Client: My target is a DUF4265 domain-containing protein from Actinomycetota, possibly just one domain of it.

Target: MTGSAQPNPPSPRNPVGNPVLIFLPGCPDCDLTCDPLLAQPSGGDTYRILEVPTESATVGIDDLVIALESDAVLEFVAVIERRCLASFSFHLPGWINRDRFLDQLATTGVASNEVRHRVFMCNASSEEQVHALCDLLNEFRVSARLCDHVTQHWHALSA

Starting minibinder: MLLDEIERDGYTASITEKENPTGKKFIQFQIRDKKGKIRAQSPGFYKELEKAREAAKTVLEIL

Predicted starting complex, target first:
């Protein structure tokens, strides 16, 4: 590993170059443990989220969060700098050309995670990105669910 | 509905009860600075005020 490719670890408390897993609190109604998220330590008890969550919209990519050890895991406590505004969840029907859709998805600027075959979670970090993805989904006639990360309320978007 | 407020060093944590569309209640906290800017926001899934209060106090100590 070259020294120019990764930052040196910070002082001895928090090595910056070693991503960690942060566990999300489960939904009270489902008792399921959400998939943990990779995050970059940012100093002290703060972490930068590195990936689009597979299930939860409590936090999203690039958010700065506080996480604390609880019961032998590192658990998310709060967002302290919100970069992600919204999550979309949708299934891409099989008759849609996947490569064409993905090419156009890339133009929206959203971060995406194909969590299962043709099942996507996307994080939008601006209102422009939210609108662009909504327009794309409507053009392809793909139904989706949208969640505002502040309210945590999922609602349907009709195609 | 506001359940509690906690102040520390110019930050204010507001702990509120909200209701999701299925009628289930949950508790969330937000922390604002003196200018009213949100500086921290919890997940919306606390079931008990005491757990939300302790988490908010911990975040206030970190900010």
């Amino acid at each position: 590993m070259t020294g120019s490719a990764q930052p040196n670890p910070p002082s001895p408390r928090n090595p910056v170059g070693n991503p960690v897993l942060i566990f999300l609190p489960g939904c009270p109604d489902c008792d399921l443990t959400c998939d943990p998220l990779l995050a970059q330590p940012s100093g002290g008890d703060t972490y930068r989220i590195l990936e689009v969550p597979t299930e939860s919209a409590t936090v999203g990519i690039d958010d700065l969060v506080i996480a604390l050890e609880s019961d032998a895991v590192l658990e998310f406590v709060a967002v302290i700098e919100r970069r992600c505004l919204a999550s979309f969840s949708f299934h891409l029907p099989g008759w849609i050309n996947r490569d064409r859709f993905l090419d156009q998805l890339a133009t929206t600027g959203v971060a995406s995670n194909e969590v299962r075959h043709r099942v996507f979670m996307c994080n939008a970090s601006s209102e422009e990105q939210v609108h662009a993805l909504c327009d794309l989904l409507n053009e392809f006639r793909v139904s989706a669910r949208l969640c505002d990360h502040v309210t945590q309320h999922w609602h349907a978007l009709s195609a | 509905m506001l359940l509690d407020e906690i102040e520390r060093d110019g930050y204010t944590a507001s702990i509120t009860e909200k209701e999701n569309p299925t009628g289930k209640k949950f508790i969330q906290f937000q922390i604002r600075d003196k200018k009213g800017k949100i500086r921290a926001q919890s997940p919306g899934f606390y079931k008990e005020l005491e757990k939300a209060r302790e988490a908010a106090k911990t975040v206030l100590e970190i900010l």

Where is the site?

Consultant: It centres on the target strand from F76 to I80, with I66, L68 and the loops around P28 and Q152 nearby. All structures and outcomes here are computed by a structure prediction model, with nothing measured in a lab. Each round changes the template, meaning the best binder so far.

Client: Is P21->E + F29->W + A55->N harmful or helpful to the complex?

Consultant: Very harmful, as predicted. In the template, binder F29 rests on target A78, binder A55 grazes target V77, and loop residue P21 makes no lasting contact. The variant has no reliable placement. Larger side chains may crowd the target strand, but no single change can be blamed.

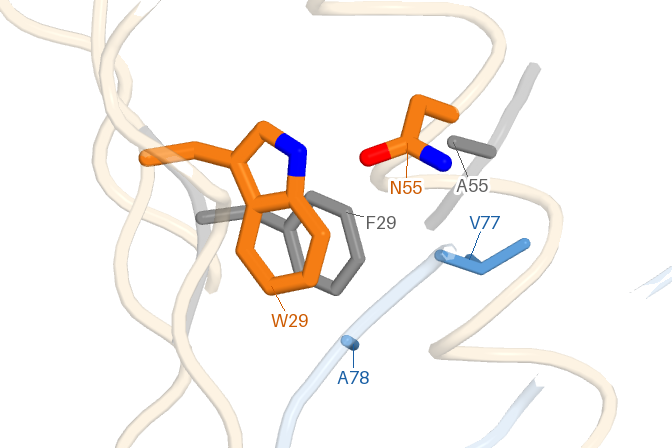
F29->W and A55->N near target V77 and A78, with old side chains gray, new ones orange and target residues blue. Dashes in these pictures mark polar contacts in a single prediction; the text goes by what most predictions agree on, which may be fewer bonds.

Client: Does P21->T + A40->V + K47->W hurt or help binding?

Consultant: It is predicted to hurt. Binder A40, on the fourth strand, lightly touches target A78 to I80, and binder loop residue K47 lies against target P28. Added bulk at either could interfere, though the variant's position is too uncertain to tell.

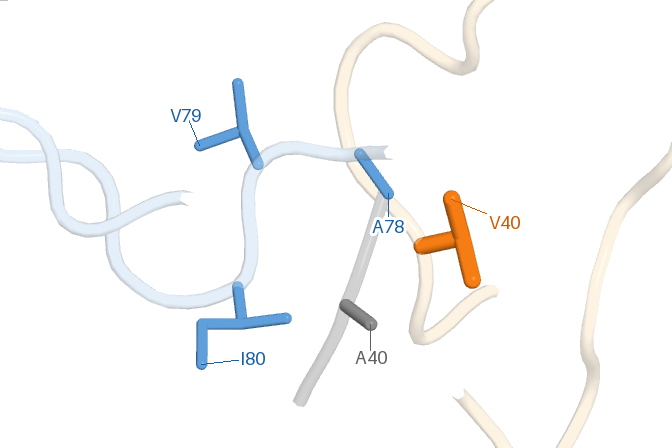
A40->V beside target A78, V79 and I80.

Client: Is the S42->W version a better binder than the template?

Consultant: No, it is predicted to be poorer. Binder loop residue S42 brushes target V77 and A78. With tryptophan the model finds no convincing arrangement, which suggests too little room for a large ring.

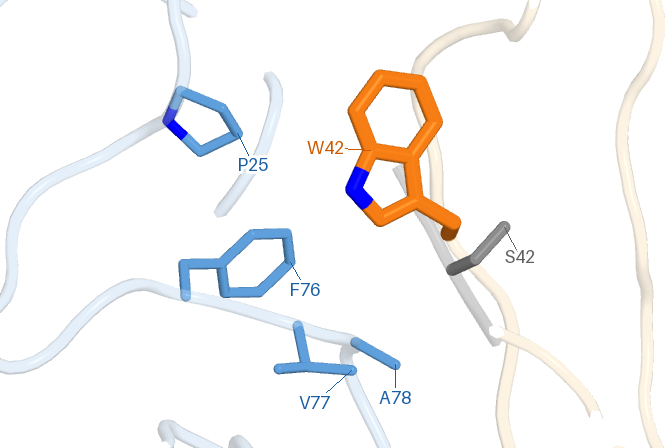
S42->W near target P25, F76, V77 and A78.

Client: What does K24->Y do to binding?

Consultant: It impairs predicted binding. Both side chains, on the binder's third strand, lie against target D29. Tyrosine lacks lysine's positive charge, which probably suits that acidic neighbour.

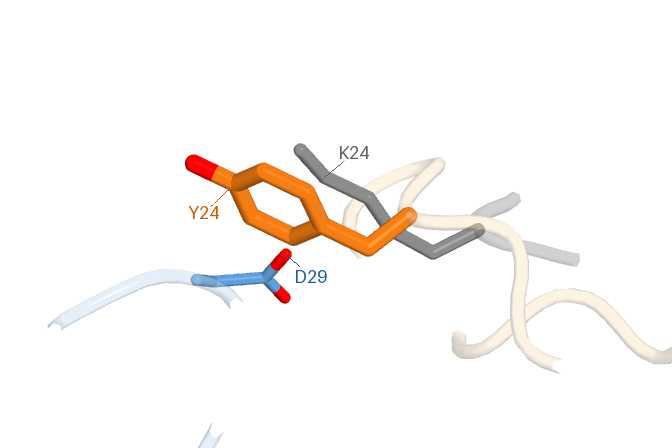
K24->Y next to target D29.

Client: Does P43->G bind more tightly or more loosely?

Consultant: Much more tightly, the model predicts, so it becomes the template. The binder's loop proline presses on target P25, T58 and F76, whereas glycine only skims the surface. Binder Q28 and the S42 backbone gain hydrogen bonds to target Q152, and binder N20 bonds to the target P28 backbone, although binder K24 leaves target D29. A smaller, more flexible residue plausibly lets the binder settle better.

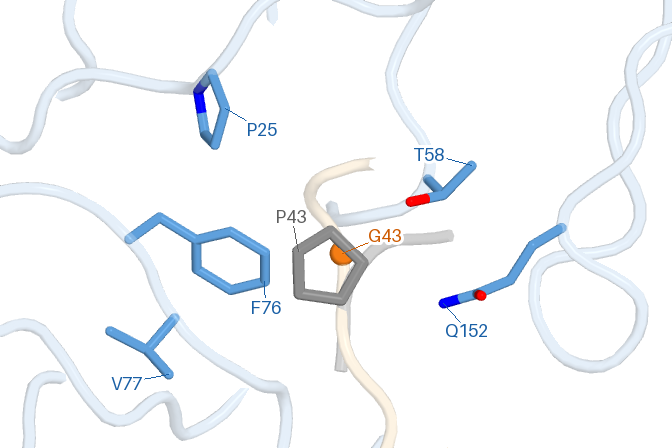
P43->G among target P25, T58, F76, V77 and Q152.

Client: Does K18->R bind less or more avidly?

Consultant: About equally, by prediction, so the template stays. On the binder's second strand, lysine has no persistent partner, while arginine hydrogen-bonds to target H153 and the backbone of T151 and Q152. Such bonds may gain little over bonds to water.

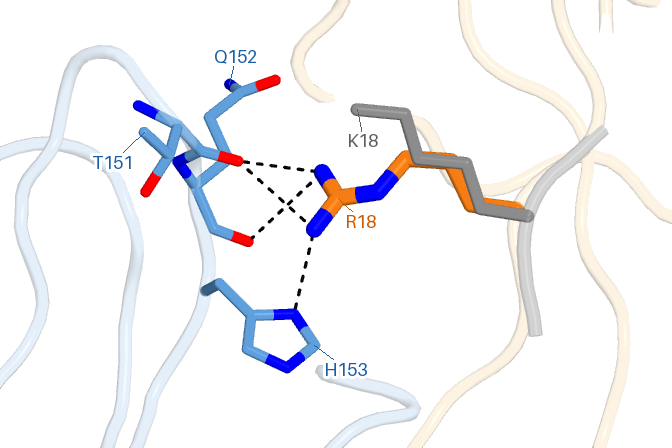
K18->R beside target T151, Q152 and H153.

Client: Is F45->H harmful or helpful?

Consultant: Harmful, in this prediction. The binder's loop phenylalanine sits on target C27 and P28, but histidine sits on P25 and F76. Binder Q28 and S42 also lose their bonds to target Q152, which may explain the cost.

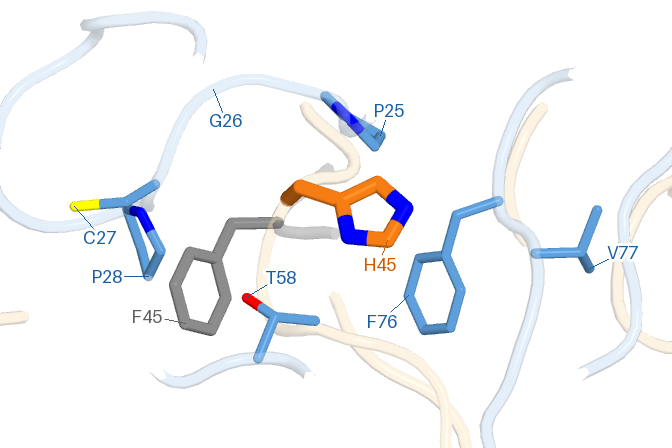
F45->H near target P25, P28 and F76.

Client: Does T58->F in the binder hurt or help?

Consultant: The model says it hurts. This helix position extends its contact from target L68 to I66 as well. However, binder S42 loses its bond to target Q152 and binder I62 leaves target D45, so the ring may shift its surroundings.

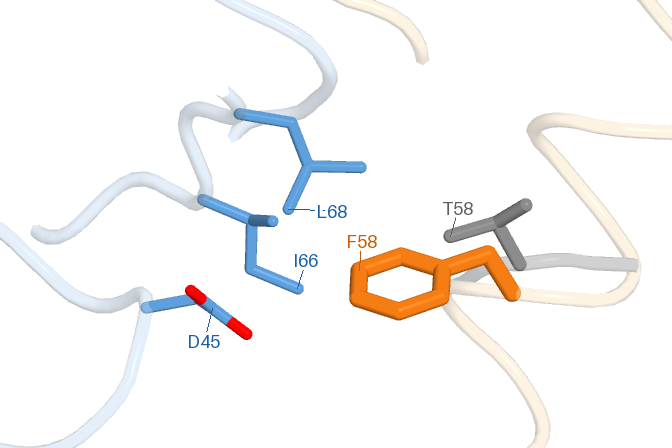
Binder T58->F near target D45, I66 and L68.

Client: Is F26->L + F29->Y + V59->I a better binder?

Consultant: No, it is predicted to be far poorer. Binder F26, F29 and V59 cover target P28, A78 and I66 respectively. Reshaping these nonpolar contacts together leaves no dependable model of the complex, and the culprit is unclear.

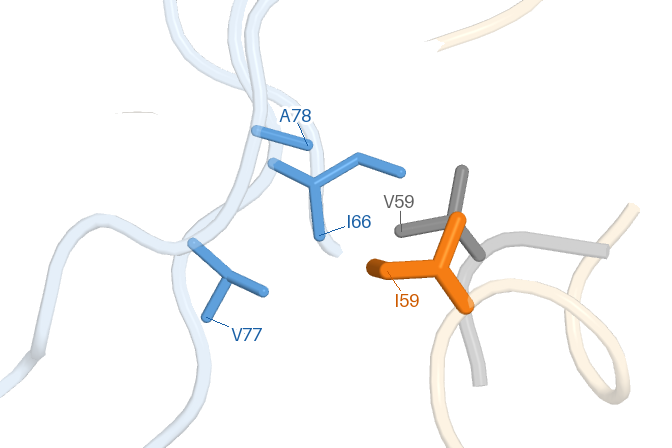
V59->I near target I66, V77 and A78.

Client: What does I62->F do?

Consultant: It weakens computed binding. Isoleucine on the binder helix touches target D45 and I66, while phenylalanine keeps only I66. The ring apparently finds no extra surface in this template.

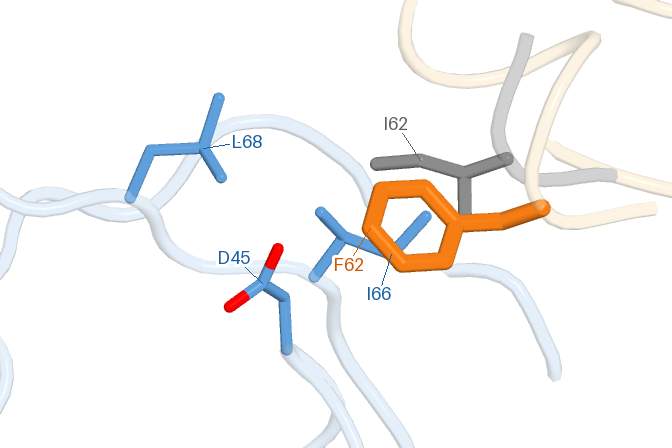
I62->F near target D45, I66 and L68.

Client: Is binding tighter or looser with N20->R + Q41->N + I62->P?

Consultant: Far looser, as modelled. In the template, binder N20 hydrogen-bonds to target P28 and D29. Binder Q41 pairs backbones with target V79 and bonds to R82 and V150. The variant cannot be placed with confidence. Asparagine may fall short of glutamine's partners and proline may disrupt the helix, but their effects are not separated.

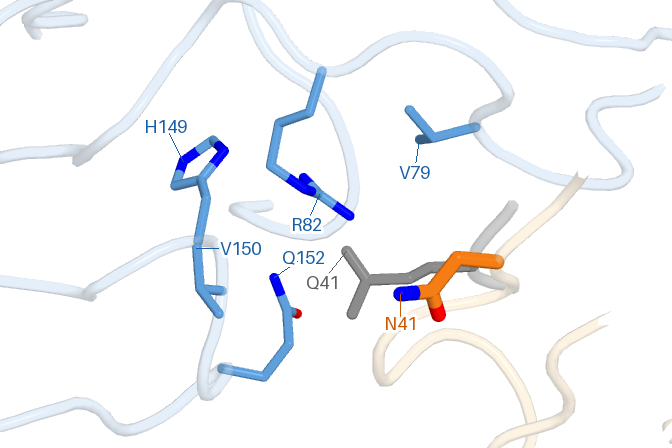
Q41->N near target V79, R82, H149, V150 and Q152.

Client: Does N20->R + Q28->P + A55->G bind less or more avidly?

Consultant: Much less avidly, by prediction. Binder N20 and Q28 lose their bonds to the target loops, A55 its light touch on target V77, and S42 its bond to target Q152. New contacts from binder K24 to target D29 and binder L63 to target I80 do not compensate. Proline in a strand and glycine in a helix could also loosen the fold.

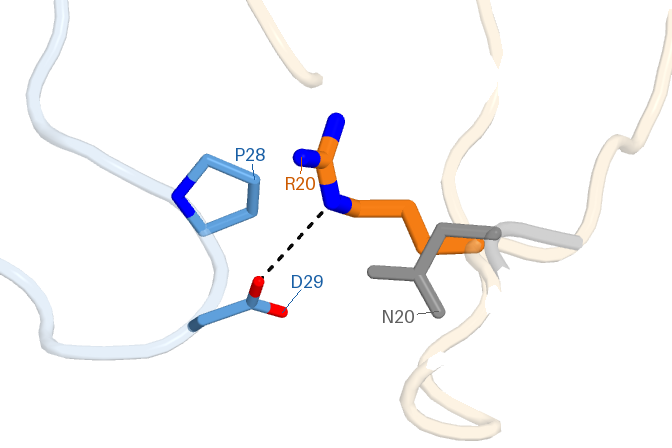
N20->R near target P28 and D29.

Client: Is R39->Y harmful or helpful?

Consultant: It is predicted to be very harmful. On the binder's fourth strand, either side chain only grazes target V79 and I80, so the contacts do not explain the drop.

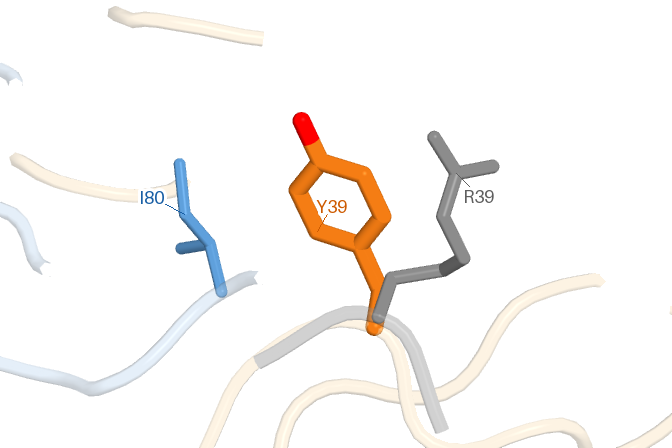
R39->Y beside target I80.

Client: Does Q41->Y + T58->F + I62->F hurt or help?

Consultant: It helps predicted binding and becomes the template. Binder Y41 keeps the backbone pairing with target V79, trading glutamine's side-chain bonds for packing against V79, R82, H149 and V150. Binder F58 covers target I66 and L68, and F62 now meets target T46, I66 and I80. Binder A40 gains contact with target I80, and binder Y46 bonds to the target V77 backbone. Binder F45 shifts from target C27 toward L24, and S42 loses its bond to target Q152.

Each phenylalanine is unfavorable alone, so the rings may work together or depend on the tyrosine, which has no separate test.

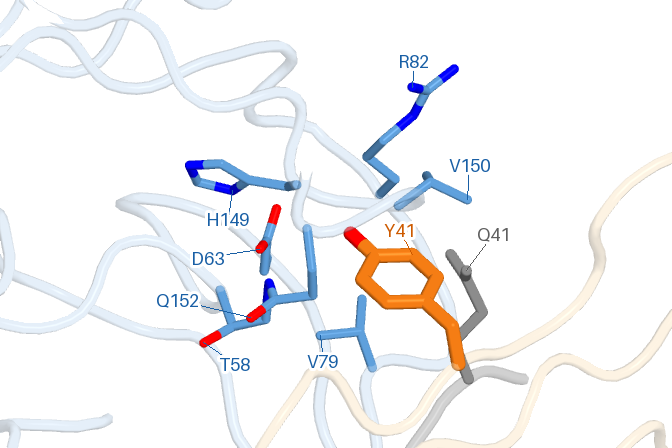
Q41->Y near target V79, R82, H149 and V150.

Client: On this template, does F45->H make a better binder?

Consultant: Yes, it is predicted to be better, and it is carried forward. Binder F45 now lies among target L24, P25, G26, S56, T58 and F76. Histidine keeps L24, T58 and F76 and adds a hydrogen bond to the P25 backbone, which a phenylalanine ring cannot make. That bond is absent when the same change hurts on the earlier template, so the repositioned loop probably matters.

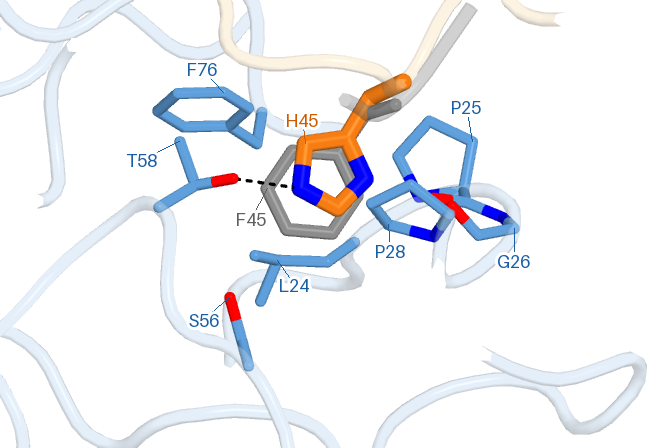
F45->H among target L24, P25, T58 and F76.

Client: What does S42->V + G43->A + G44->S do?

Consultant: It severely impairs predicted binding. These small binder loop residues skim the target around T58, F76 and Q152, and the variant has no trustworthy placement. Extra bulk or lost glycine flexibility could be responsible.

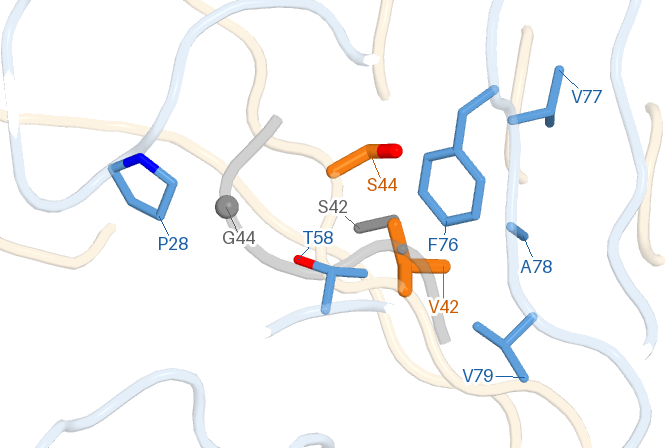
G44->S and S42->V laid onto the template's pose, near target P28, T58 and F76 to V79.

Client: Does K18->R bind more tightly or more loosely now?

Consultant: Neither; it is expected to bind about as well, and is not kept. Lysine brushes target T151 and H153, while arginine hydrogen-bonds to both, and binder Q28 gains a bond to the target V150 backbone. Again, extra polar contacts bring no clear benefit.

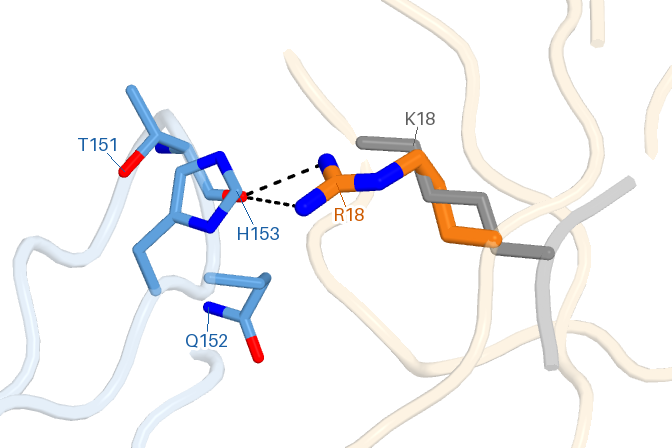
K18->R near target T151, Q152 and H153.

Client: Which design is best overall?

Consultant: The one carrying Q41->Y + P43->G + F45->H + T58->F + I62->F. Its modelled interface is confident, and it is predicted to bind far better than the start.

Final binder: MLLDEIERDGYTASITEKENPTGKKFIQFQIRDKKGKIRAYSGGHYKELEKAREAAKFVLEFL

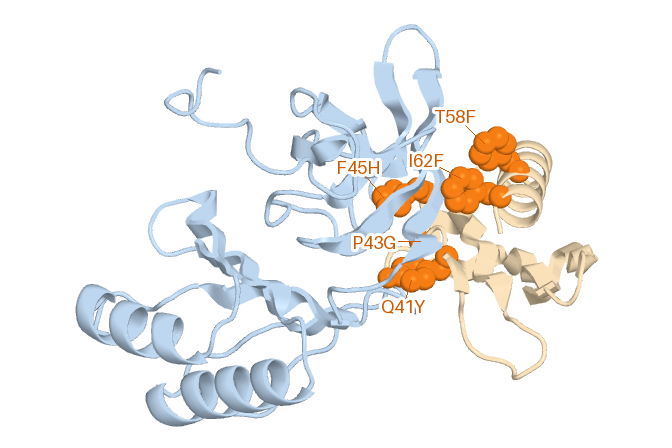
The final complex, with the target pale blue, the binder pale orange and changed side chains as orange spheres.

Client: What does this target want from a binder?

Consultant: The predictions favor backbone pairing between binder position 41 and target V79, with a tyrosine there reaching target R82, H149 and V150. They favor nonpolar cover too: binder F58, V59 and F62 around target I66, L68 and I80, binder F29 on target A78, and binder F26 on target P28. The rings at 58 and 62 are favored only in combination with Y41.

The binder loop does best with glycine at 43, small neighbours and, once those rings are present, histidine at 45 bonding to the target P25 backbone. Binder N20 bonds to the target P28 backbone, and binder K24 ends up in a salt bridge with target D31.

The predictions argue against bulk at binder positions 42 to 44, tyrosine at 24 or 39, and probably proline within a strand or helix. Extra hydrogen bonds from position 18 offer little.